Designing an antibody Fv against translation initiation factor 1b

The target is eukaryotic translation initiation factor 1b, isoform X2, from Bilateria, and the sequence used may cover only one domain. Its site combines an acidic loop, a second acidic patch near the N-terminus, and a group of hydrophobic side chains on and beside two helices.

Target sequence: MSTIQNLQSFGTEDYIHIRIQQRNGRKTLTTVQGIADDYDKKKLVKAFKKKFACNGTVIEHPEYGEVIQLQGDQRKNICQFLLEVGIVKEEQLKVHGF

Starting design: VH: QVKLVESGGGVVQPGRSLRLSCEASGFTFSDFEMHWVRQAPGKGLEWVAVIRRDGSNKYYADSVKGRFTISRDNSKNTVFMQMDSLRAEDTAVYYCHRGKRYSPSRLDYWGQGTLVTVSS VL: DIQMTQSPSTLSASVGDRVTITCRASQSMFAPPAWYQQKAGKAPKLLIYKTSKLQSGVPSRFSGSGSETDFTLTISSLQPDDVATYYCQQVHLGQATFGQGTKVEIK

Structure prediction before any mutation:
């Protein structure tokens, strides 16, 4: 029997999380959390900015480490890109909605 | 003190089955993906299969899809590979190794390997 | 589909020589390659990850470099302990792809 802590760790750490963040009702941000340290996240952000015509950056989160942040609702675009370039498989993504 | 020990290899005829085991110790087994990689005699490394931490997601090389099944028992710190319909080209040393989630370029601990020979 | 091409297949050099092994990927990737050392009769050992970072316990005479599709592993001064086969590795769709290997020998 696994502990409750182990079960929560499995669920959270098994996925790349794509979230939308809405503050002030008008400006939307998309975050991508959980991409392994091995990947060049600055290179990914550069590609995202070019292909999606949006602003973006890598931010350091105290708990989650490096997180990619893009302007706008980029959830579909990010998923499509990551799958197309072979960084992830679909079952490794968790897209959080409204 | 990380330790991975493979077993279950042997000599079998084509069309037969074998089950490989890999027992883990020295780390929290349930925190790691487990992989199988094989090496045919005198050849390079070929990745075979991976199983995610909780056993729910499994992926296979095309050369073994439909014939091999990877599984794990986290209560026994063991990963398995059931190998059915074995062919001569499956002859190899089979290594298990642990991997960190989404860190594919850092396969840091490998077992000693177990030899599977498929011949008439 | 990603192919990794290593060269040379075999390399003979003298103790103290600078040795360079190359690995070419068929397309640019966002995951930088890793390099593994395999001595005869033993399991592979990770040498370098993220193109150029040495795994703990790896001598500083090993280095890695490269960009886009072309990557190198360099041994600055070959030692007898470095006789082994070396593999580059990349990952695509969660699957590892290894180069065919480069066997390094002492003359």
């Amino acid at each position: 029997m696994s502990t409750i802590q182990n079960l929560q760790s499995f669920g959270t750490e098994d996925y790349i999380h794509i979230r939308i963040q809405q503050r002030n009702g008008r400006k939307t941000l998309t975050t991508v959390q959980g991409i392994a340290d091995d990947y060049d996240k600055k290179k990914l952000v550069k590609a995202f900015k070019k292909k999606f015509a949006c602003n973006g950056t890598v931010i350091e989160h105290p708990e989650y480490g490096e997180v990619i942040q893009l302007q706008g609702d980029q959830r579909k675009n990010i998923c499509q890109f990551l799958l197309e370039v072979g960084i992830v498989k679909e079952e490794q993504l968790k897209v959080h909605g409204f | 003190q990380v330790k991975l020990v493979e077993s279950g290899g042997g000599v079998v005829q084509p069309g037969r089955s074998l089950r490989l085991s890999c027992e883990a110790s020295g780390f929290t087994f349930s925190d790691f993906e487990m992989h199988w990689v094989r090496q045919a005699p005198g050849k390079g490394l070929e990745w075979v299969a991976v199983i995610r931490r909780d056993g729910s997601n499994k992926y296979y090389a095309d050369s073994v899809k439909g014939r091999f099944t990877i599984s794990r028992d986290n209560s026994k710190n063991t990963v398995f590979m059931q190998m059915d319909s074995l062919r001569a080209e499956d002859t190899a040393v089979y290594y298990c190794h642990r991997g960190k989630r989404y860190s594919p370029s850092r396969l840091d601990y490998w077992g000693q390997g177990t030899l599977v020979t498929v011949s008439s | 589909d990603i192919q990794m091409t290593q060269s040379p297949s075999t390399l003979s050099a003298s103790v103290g020589d600078r040795v360079t092994i190359t690995c070419r990927a068929s397309q640019s990737m966002f995951a930088p390659p890793a390099w593994y050392q395999q001595k005869a009769g033993k399991a592979p050992k990770l040498l370098i990850y993220k193109t150029s970072k040495l795994q703990s316990g790896v001598p500083s005479r090993f280095s890695g470099s490269g960009s886009e599709t072309d990557f190198t592993l360099t041994i600055s001064s070959l030692q007898p302990d470095d006789v082994a086969t070396y593999y580059c590795q990349q990952v695509h769709l969660g699957q590892a792809t290894f180069g065919q290997g480069t066997k390094v020998e002492i003359k």

Binder residues carry the prefix H: for the heavy chain or L: for the light chain, and target residues have no prefix. Numbering is sequential along each chain. All structures and binding effects here are computed, so however plausible they seem, none has been measured.

In the starting model, L:Phe30 of CDR-L1 lies against Lys43, Leu44, Ala47, Phe81, Val85 and Ile87, while its backbone hydrogen-bonds to that of Asp40. In CDR-H3, H:Ser103 and H:Ser105 hydrogen-bond to Asp38 in the acidic loop. H:Arg53 of CDR-H2 forms salt bridges with Glu13 and Asp14 in the other acidic patch. Each mutant is made from the best design so far and compared with it.

What L:Met29Ile does, in the prediction, is leave binding as it was. This CDR-L1 residue hydrogen-bonds to Lys43 through its backbone, which isoleucine can do as well as methionine. The pose shifts and H:Asp54 no longer sits near the like charge of Asp14, but no net benefit appears, and the starting design is retained.

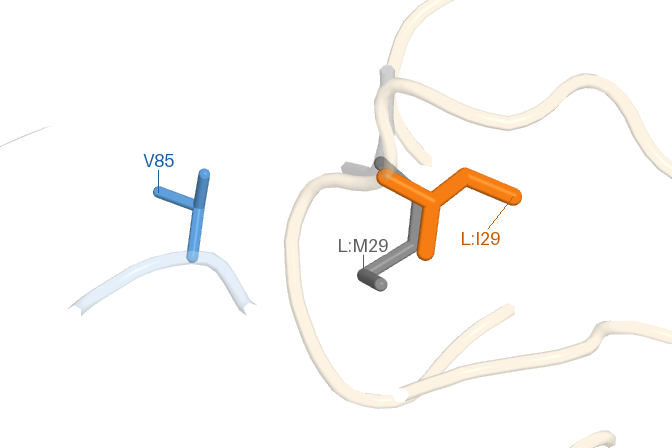
L:Met29Ile near Val85, with the old side chain in gray, the new one in orange and the target in blue. In every panel, a dashed line is a polar contact in that particular model; the discussion ignores those that don't recur across predictions.

The mutant H:Arg53Ile + H:Tyr102Leu is predicted to be a neutral change. H:Ile53 gives up the salt bridges to Glu13 and Asp14 and instead bonds to Asp14 through its own backbone. In CDR-H3, H:Tyr102 hydrogen-bonds to the Asp14 backbone and touches Asp14, Tyr15, Ile16, Ala36 and Gln92, whereas leucine reaches only Ala36. The lost contacts may be worth little, or the two edits may offset each other. Neither is kept.

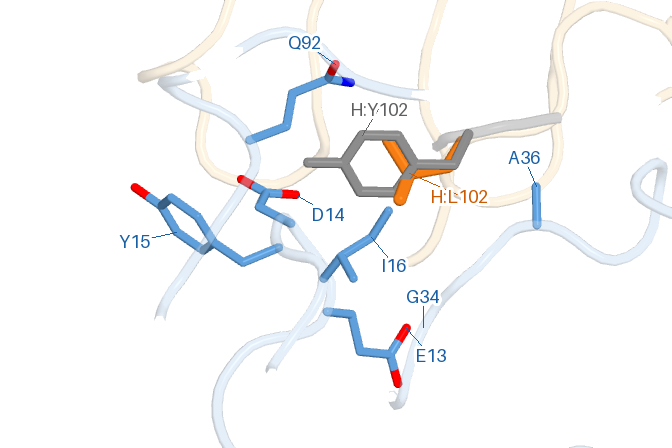
H:Tyr102Leu among target residues including Asp14, Tyr15, Ile16, Ala36 and Gln92.

Here is what L:Phe30Lys does to this binder: it lowers the predicted affinity. The mutant cannot be placed reliably on the target, so its contacts are unknown. A likely explanation is that the hydrophobic patch around Leu44, Phe81 and Val85 suits an aromatic ring but offers little to repay the cost of stripping water from a charged amine. The phenylalanine stays.

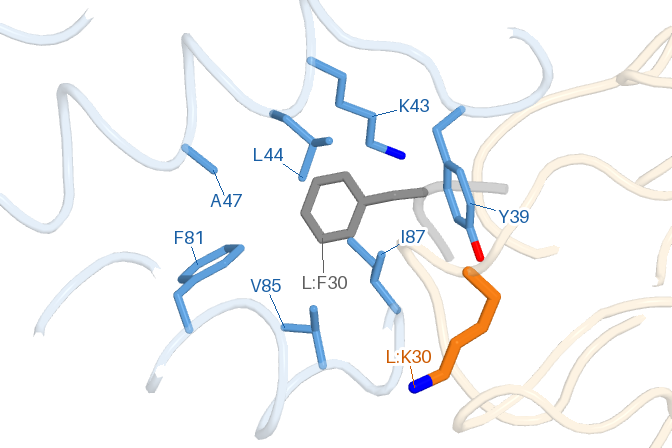
L:Phe30Lys laid onto the earlier design's pose, beside Tyr39, Lys43, Leu44, Ala47, Phe81, Val85 and Ile87.

Should L:Gly94Pro be made, recognition of the target is expected to continue much as before. The glycine, in CDR-L3, only grazes Gly86, and proline makes no lasting contact. The neighbouring L:Leu93 loses its backbone hydrogen bond with Gly86, perhaps because proline restricts the shape of the loop. The edit is set aside.

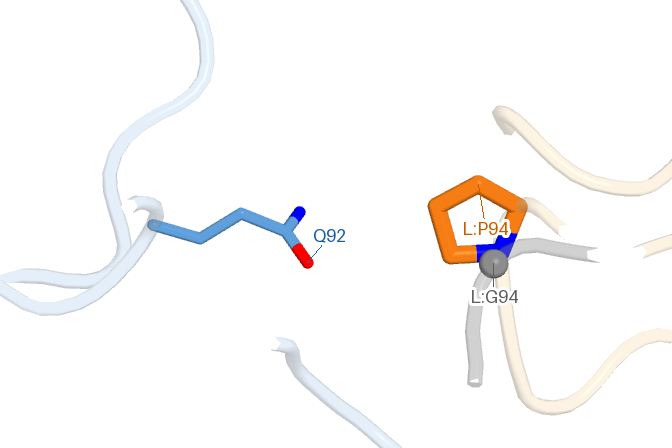
L:Gly94Pro, shown with Gln92 of the target.

Predicted binding after H:Tyr102Phe remains comparable. Without the hydroxyl, the residue loses its hydrogen bond to the Asp14 backbone and its former packing, and merely brushes Tyr39. Together with the leucine result, this suggests that H:Tyr102 contributes less than its many neighbours would imply. With nothing gained, the tyrosine remains.

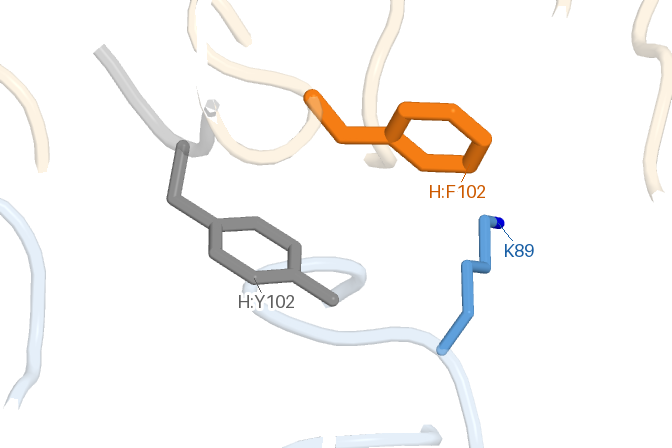
H:Tyr102Phe near Lys89, with the old binder laid onto the new pose.

The L:Gly94Asn mutant looks, in the model, like neither a better nor a worse binder than the best design so far. A glancing contact with Gly86 gives way to an equally faint one with Gln92. Elsewhere, H:Tyr102 lets go of Asp14 and L:Lys50 no longer rests on Asp38, without evident cost. Neither replacement for L:Gly94 finds a firm partner, and the glycine stays.

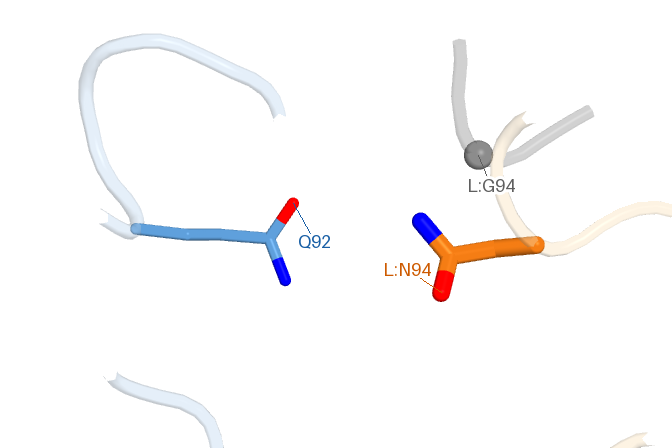
L:Gly94Asn beside Gln92 of the target.

What H:Tyr59Phe + H:Tyr102Trp does, basically, is leave predicted binding where it stands. In CDR-H2, H:Phe59 keeps the tyrosine's contact with Lys89 and adds Glu91. H:Trp102 preserves the hydrogen bond to the Asp14 backbone and the packing against Asp14 and Gln92, but loses Tyr15, Ile16 and Ala36. The larger ring apparently finds nothing more to fill, and the pair is dropped.

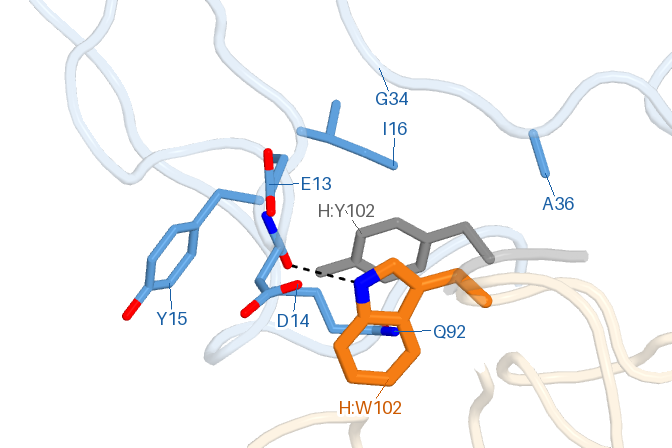
H:Tyr102Trp among target residues including Glu13, Asp14, Ala36 and Gln92.

L:Pro32Phe is predicted to give a far better binder. The proline, in CDR-L1, hardly reaches Asp38 and Tyr39. Phenylalanine lies against Asp38, Tyr39 and Asp40, and its backbone hydrogen-bonds to that of Asp38. Proline has no amide hydrogen to donate, so replacing it plausibly helps twice, by freeing the backbone to pair with the target loop and by adding a broad packing surface. The gain comes even though H:Tyr102 loses its contacts with Asp14 and Ala36. This mutant becomes the best design so far.

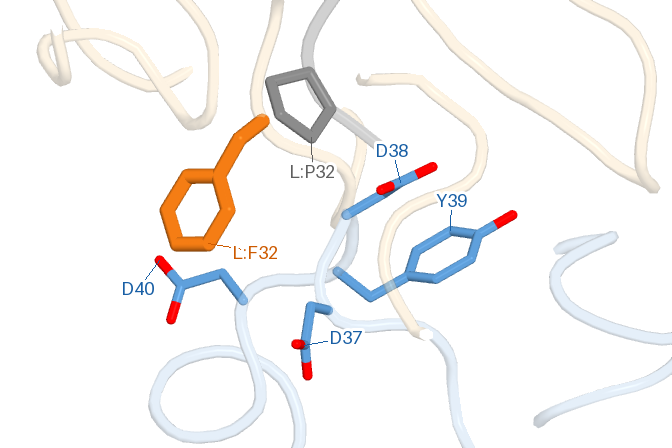
L:Pro32Phe beside Asp37, Asp38, Tyr39 and Asp40.

Here is what L:Phe32Lys does to the new design: it lowers the computed affinity. Lysine keeps the backbone hydrogen bond and still touches Asp38 and Asp40, but it loses Tyr39. A positive charge might seem ideal beside these aspartates, yet no salt bridge appears. The comparison suggests that the ring's contact with Tyr39 matters beyond the backbone bond, and L:Phe32 is retained.

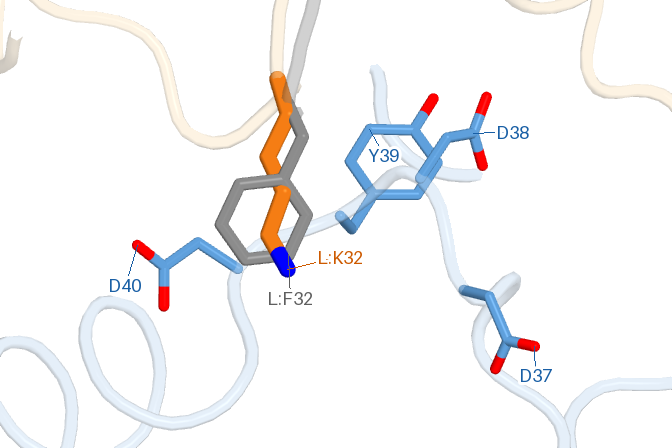
L:Phe32Lys with the target loop from Asp37 to Asp40.

Should H:Arg53Ser + L:Phe32Pro be made, recognition of the target is expected to deteriorate sharply. No dependable arrangement of the complex emerges. Before these edits, H:Arg53 only skims Thr12, while L:Phe32 holds the acidic loop through both backbone and ring. The return to proline is thus the likelier cause, although a contribution from serine cannot be excluded. Both edits are discarded.

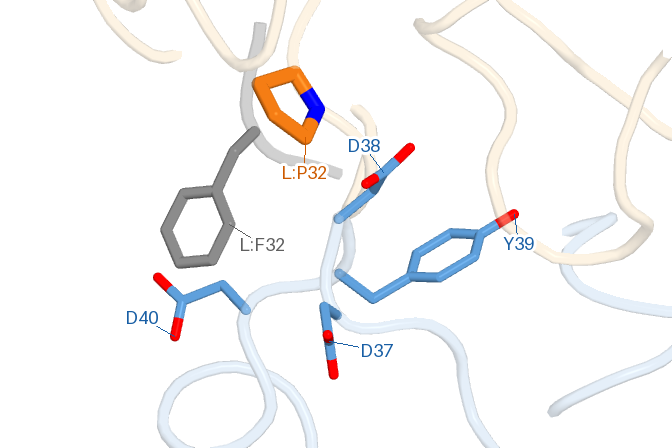
L:Phe32Pro with Asp37, Asp38, Tyr39 and Asp40.

Modelled binding after L:Phe30Ser deteriorates greatly. Serine keeps the backbone hydrogen bond with Asp40 but loses all the packing against Lys43, Leu44, Ala47, Phe81, Val85 and Ile87. This separates the residue's two roles, and the backbone bond alone appears insufficient. Since both a long charged side chain and a small polar one do worse, covering the hydrophobic patch is probably what counts. L:Phe30 stays.

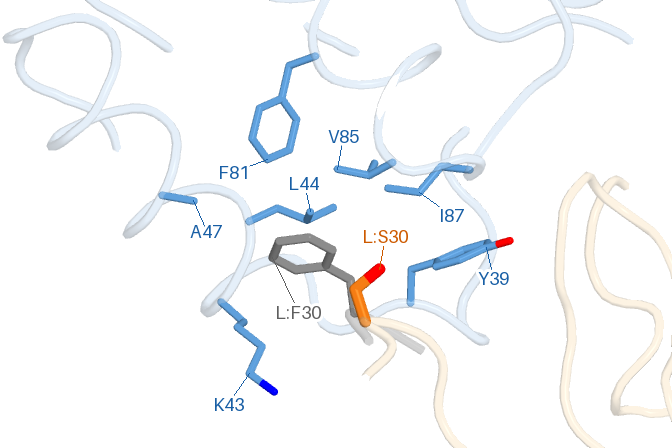
L:Phe30Ser facing target residues including Leu44, Ala47, Phe81, Val85 and Ile87.

The H:Ser56Tyr mutant looks about equal to the best design so far in predicted binding. The serine, in CDR-H2, has no consistent partner, whereas tyrosine reaches Leu7. The pose shifts, bringing H:Asp54 against Asp14 and H:Tyr102 against Glu13. Crowding two aspartates may cancel the added packing, but the contacts do not settle this. The edit is not carried forward.

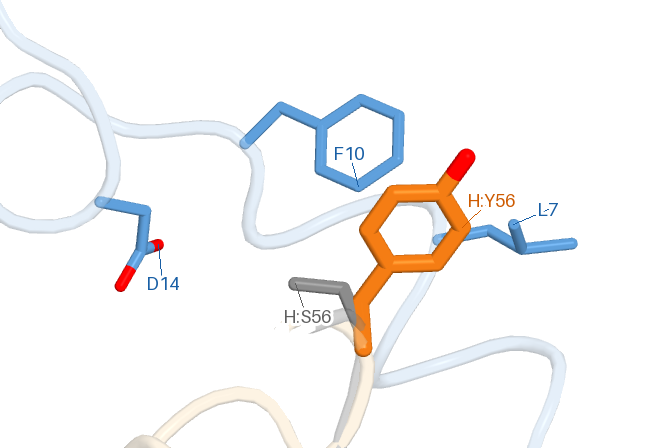
H:Ser56Tyr with Leu7, Phe10 and Asp14.

What H:Gly99Lys + L:Met29Ile does is boost predicted binding. In CDR-H3, a glycine with no stable contact becomes a lysine that forms a salt bridge with Asp38. L:Ile29 trades the backbone hydrogen bond to Lys43 for hydrophobic contact with Ile87. As the pose shifts, H:Arg101 gains a salt bridge with Asp14, and L:Leu93 meets Ile87 and bonds through its backbone to Tyr39. The salt bridge from L:Glu68 to Lys43 is lost, as is the packing of L:Phe32 against Asp38.

It is tempting to credit the lysine, whose charge suits the acidic loop, since L:Met29Ile alone is neutral in the starting design. That design lacks L:Phe32, however, and the isoleucine makes a different contact there, so the gain belongs to the pair. Both edits join the best design so far.

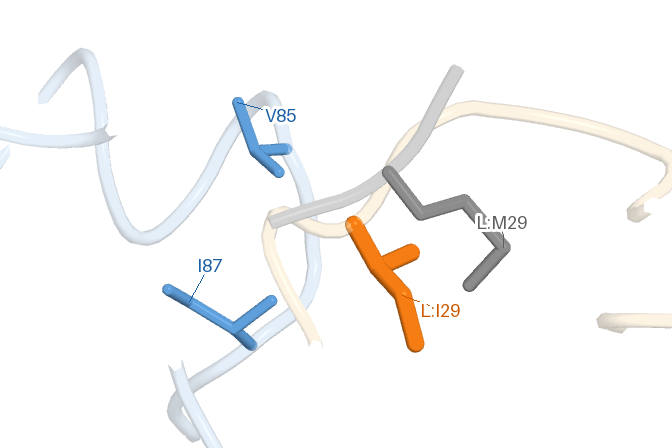
L:Met29Ile beside Val85 and Ile87.

L:Val91Phe probably gives a better binder, according to the prediction. Both side chains at this CDR-L3 position rest against Asp38, so the larger ring may simply fill the space more completely. Farther away, H:Tyr59 gains packing against Ser9 and a hydrogen bond to its backbone, while H:Asn57 loses a hydrogen bond to Asp14. The benefit could be local, indirect or both. The edit is carried forward.

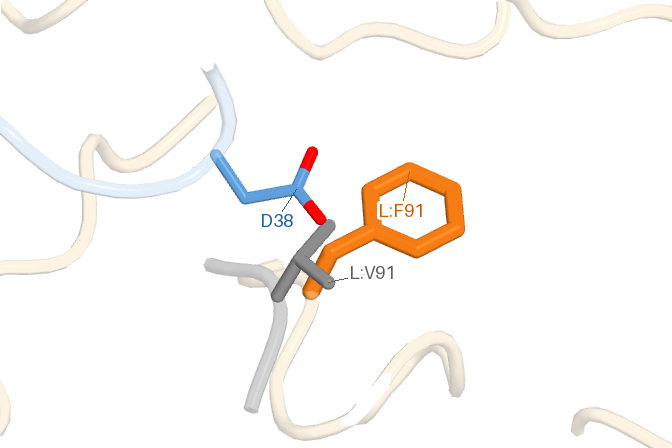
L:Val91Phe next to Asp38 of the target.

Here is what L:Lys53Ser does to this binder: it keeps predicted affinity essentially unchanged. Neither residue at this CDR-L2 position stays in contact with the target, which probably explains why removing a positive charge matters so little, even against an acidic site. H:Tyr59 loses its contact with Gln8 without apparent penalty. The edit is not adopted.

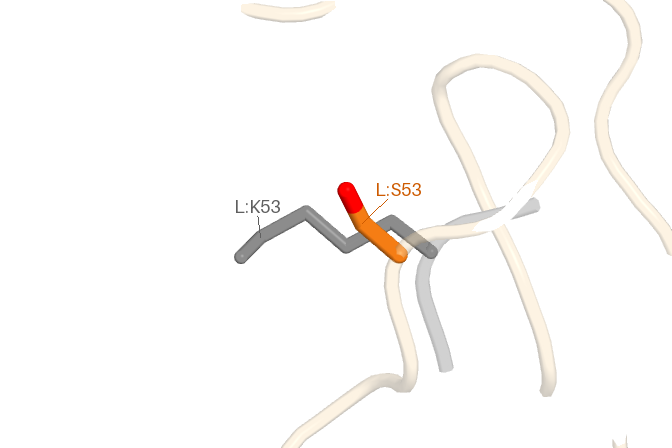
L:Lys53Ser, with no target residue close enough to be drawn.

The best design overall therefore carries H:Gly99Lys + L:Met29Ile + L:Pro32Phe + L:Val91Phe. It is predicted to bind far better than the start, and its interface is modelled with confidence.

Final design: VH: QVKLVESGGGVVQPGRSLRLSCEASGFTFSDFEMHWVRQAPGKGLEWVAVIRRDGSNKYYADSVKGRFTISRDNSKNTVFMQMDSLRAEDTAVYYCHRKKRYSPSRLDYWGQGTLVTVSS VL: DIQMTQSPSTLSASVGDRVTITCRASQSIFAFPAWYQQKAGKAPKLLIYKTSKLQSGVPSRFSGSGSETDFTLTISSLQPDDVATYYCQQFHLGQATFGQGTKVEIK

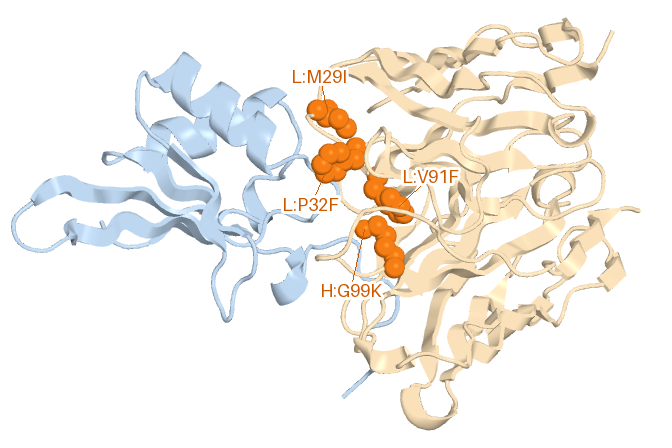
The whole final complex, with the target in pale blue, the binder in pale orange and the side chains that differ from the start as orange spheres.

Against this target, the predictions favor two aromatic side chains in CDR-L1. L:Phe30 covers the hydrophobic patch of Leu44, Ala47, Phe81 and Val85, and L:Phe32 lies against Tyr39, while their backbones pair with Asp40 and Asp38 respectively. They also favor a bulky L:Phe91 beside Asp38 and, as a pair, a positive H:Lys99 at that aspartate with a hydrophobic L:Ile29 at Ile87. H:Arg52, H:Arg53 and H:Arg101 match the charge of the Glu13 and Asp14 patch in the final model, though no mutant isolates their worth.

The edits tried at H:Ser56, H:Tyr59, H:Tyr102, L:Lys53 and L:Gly94 make little predicted difference. The changes to avoid are a charged or small polar side chain in place of L:Phe30, and proline or lysine in place of L:Phe32. Even at this acidic site, the predictions favor those two rings over an added positive charge.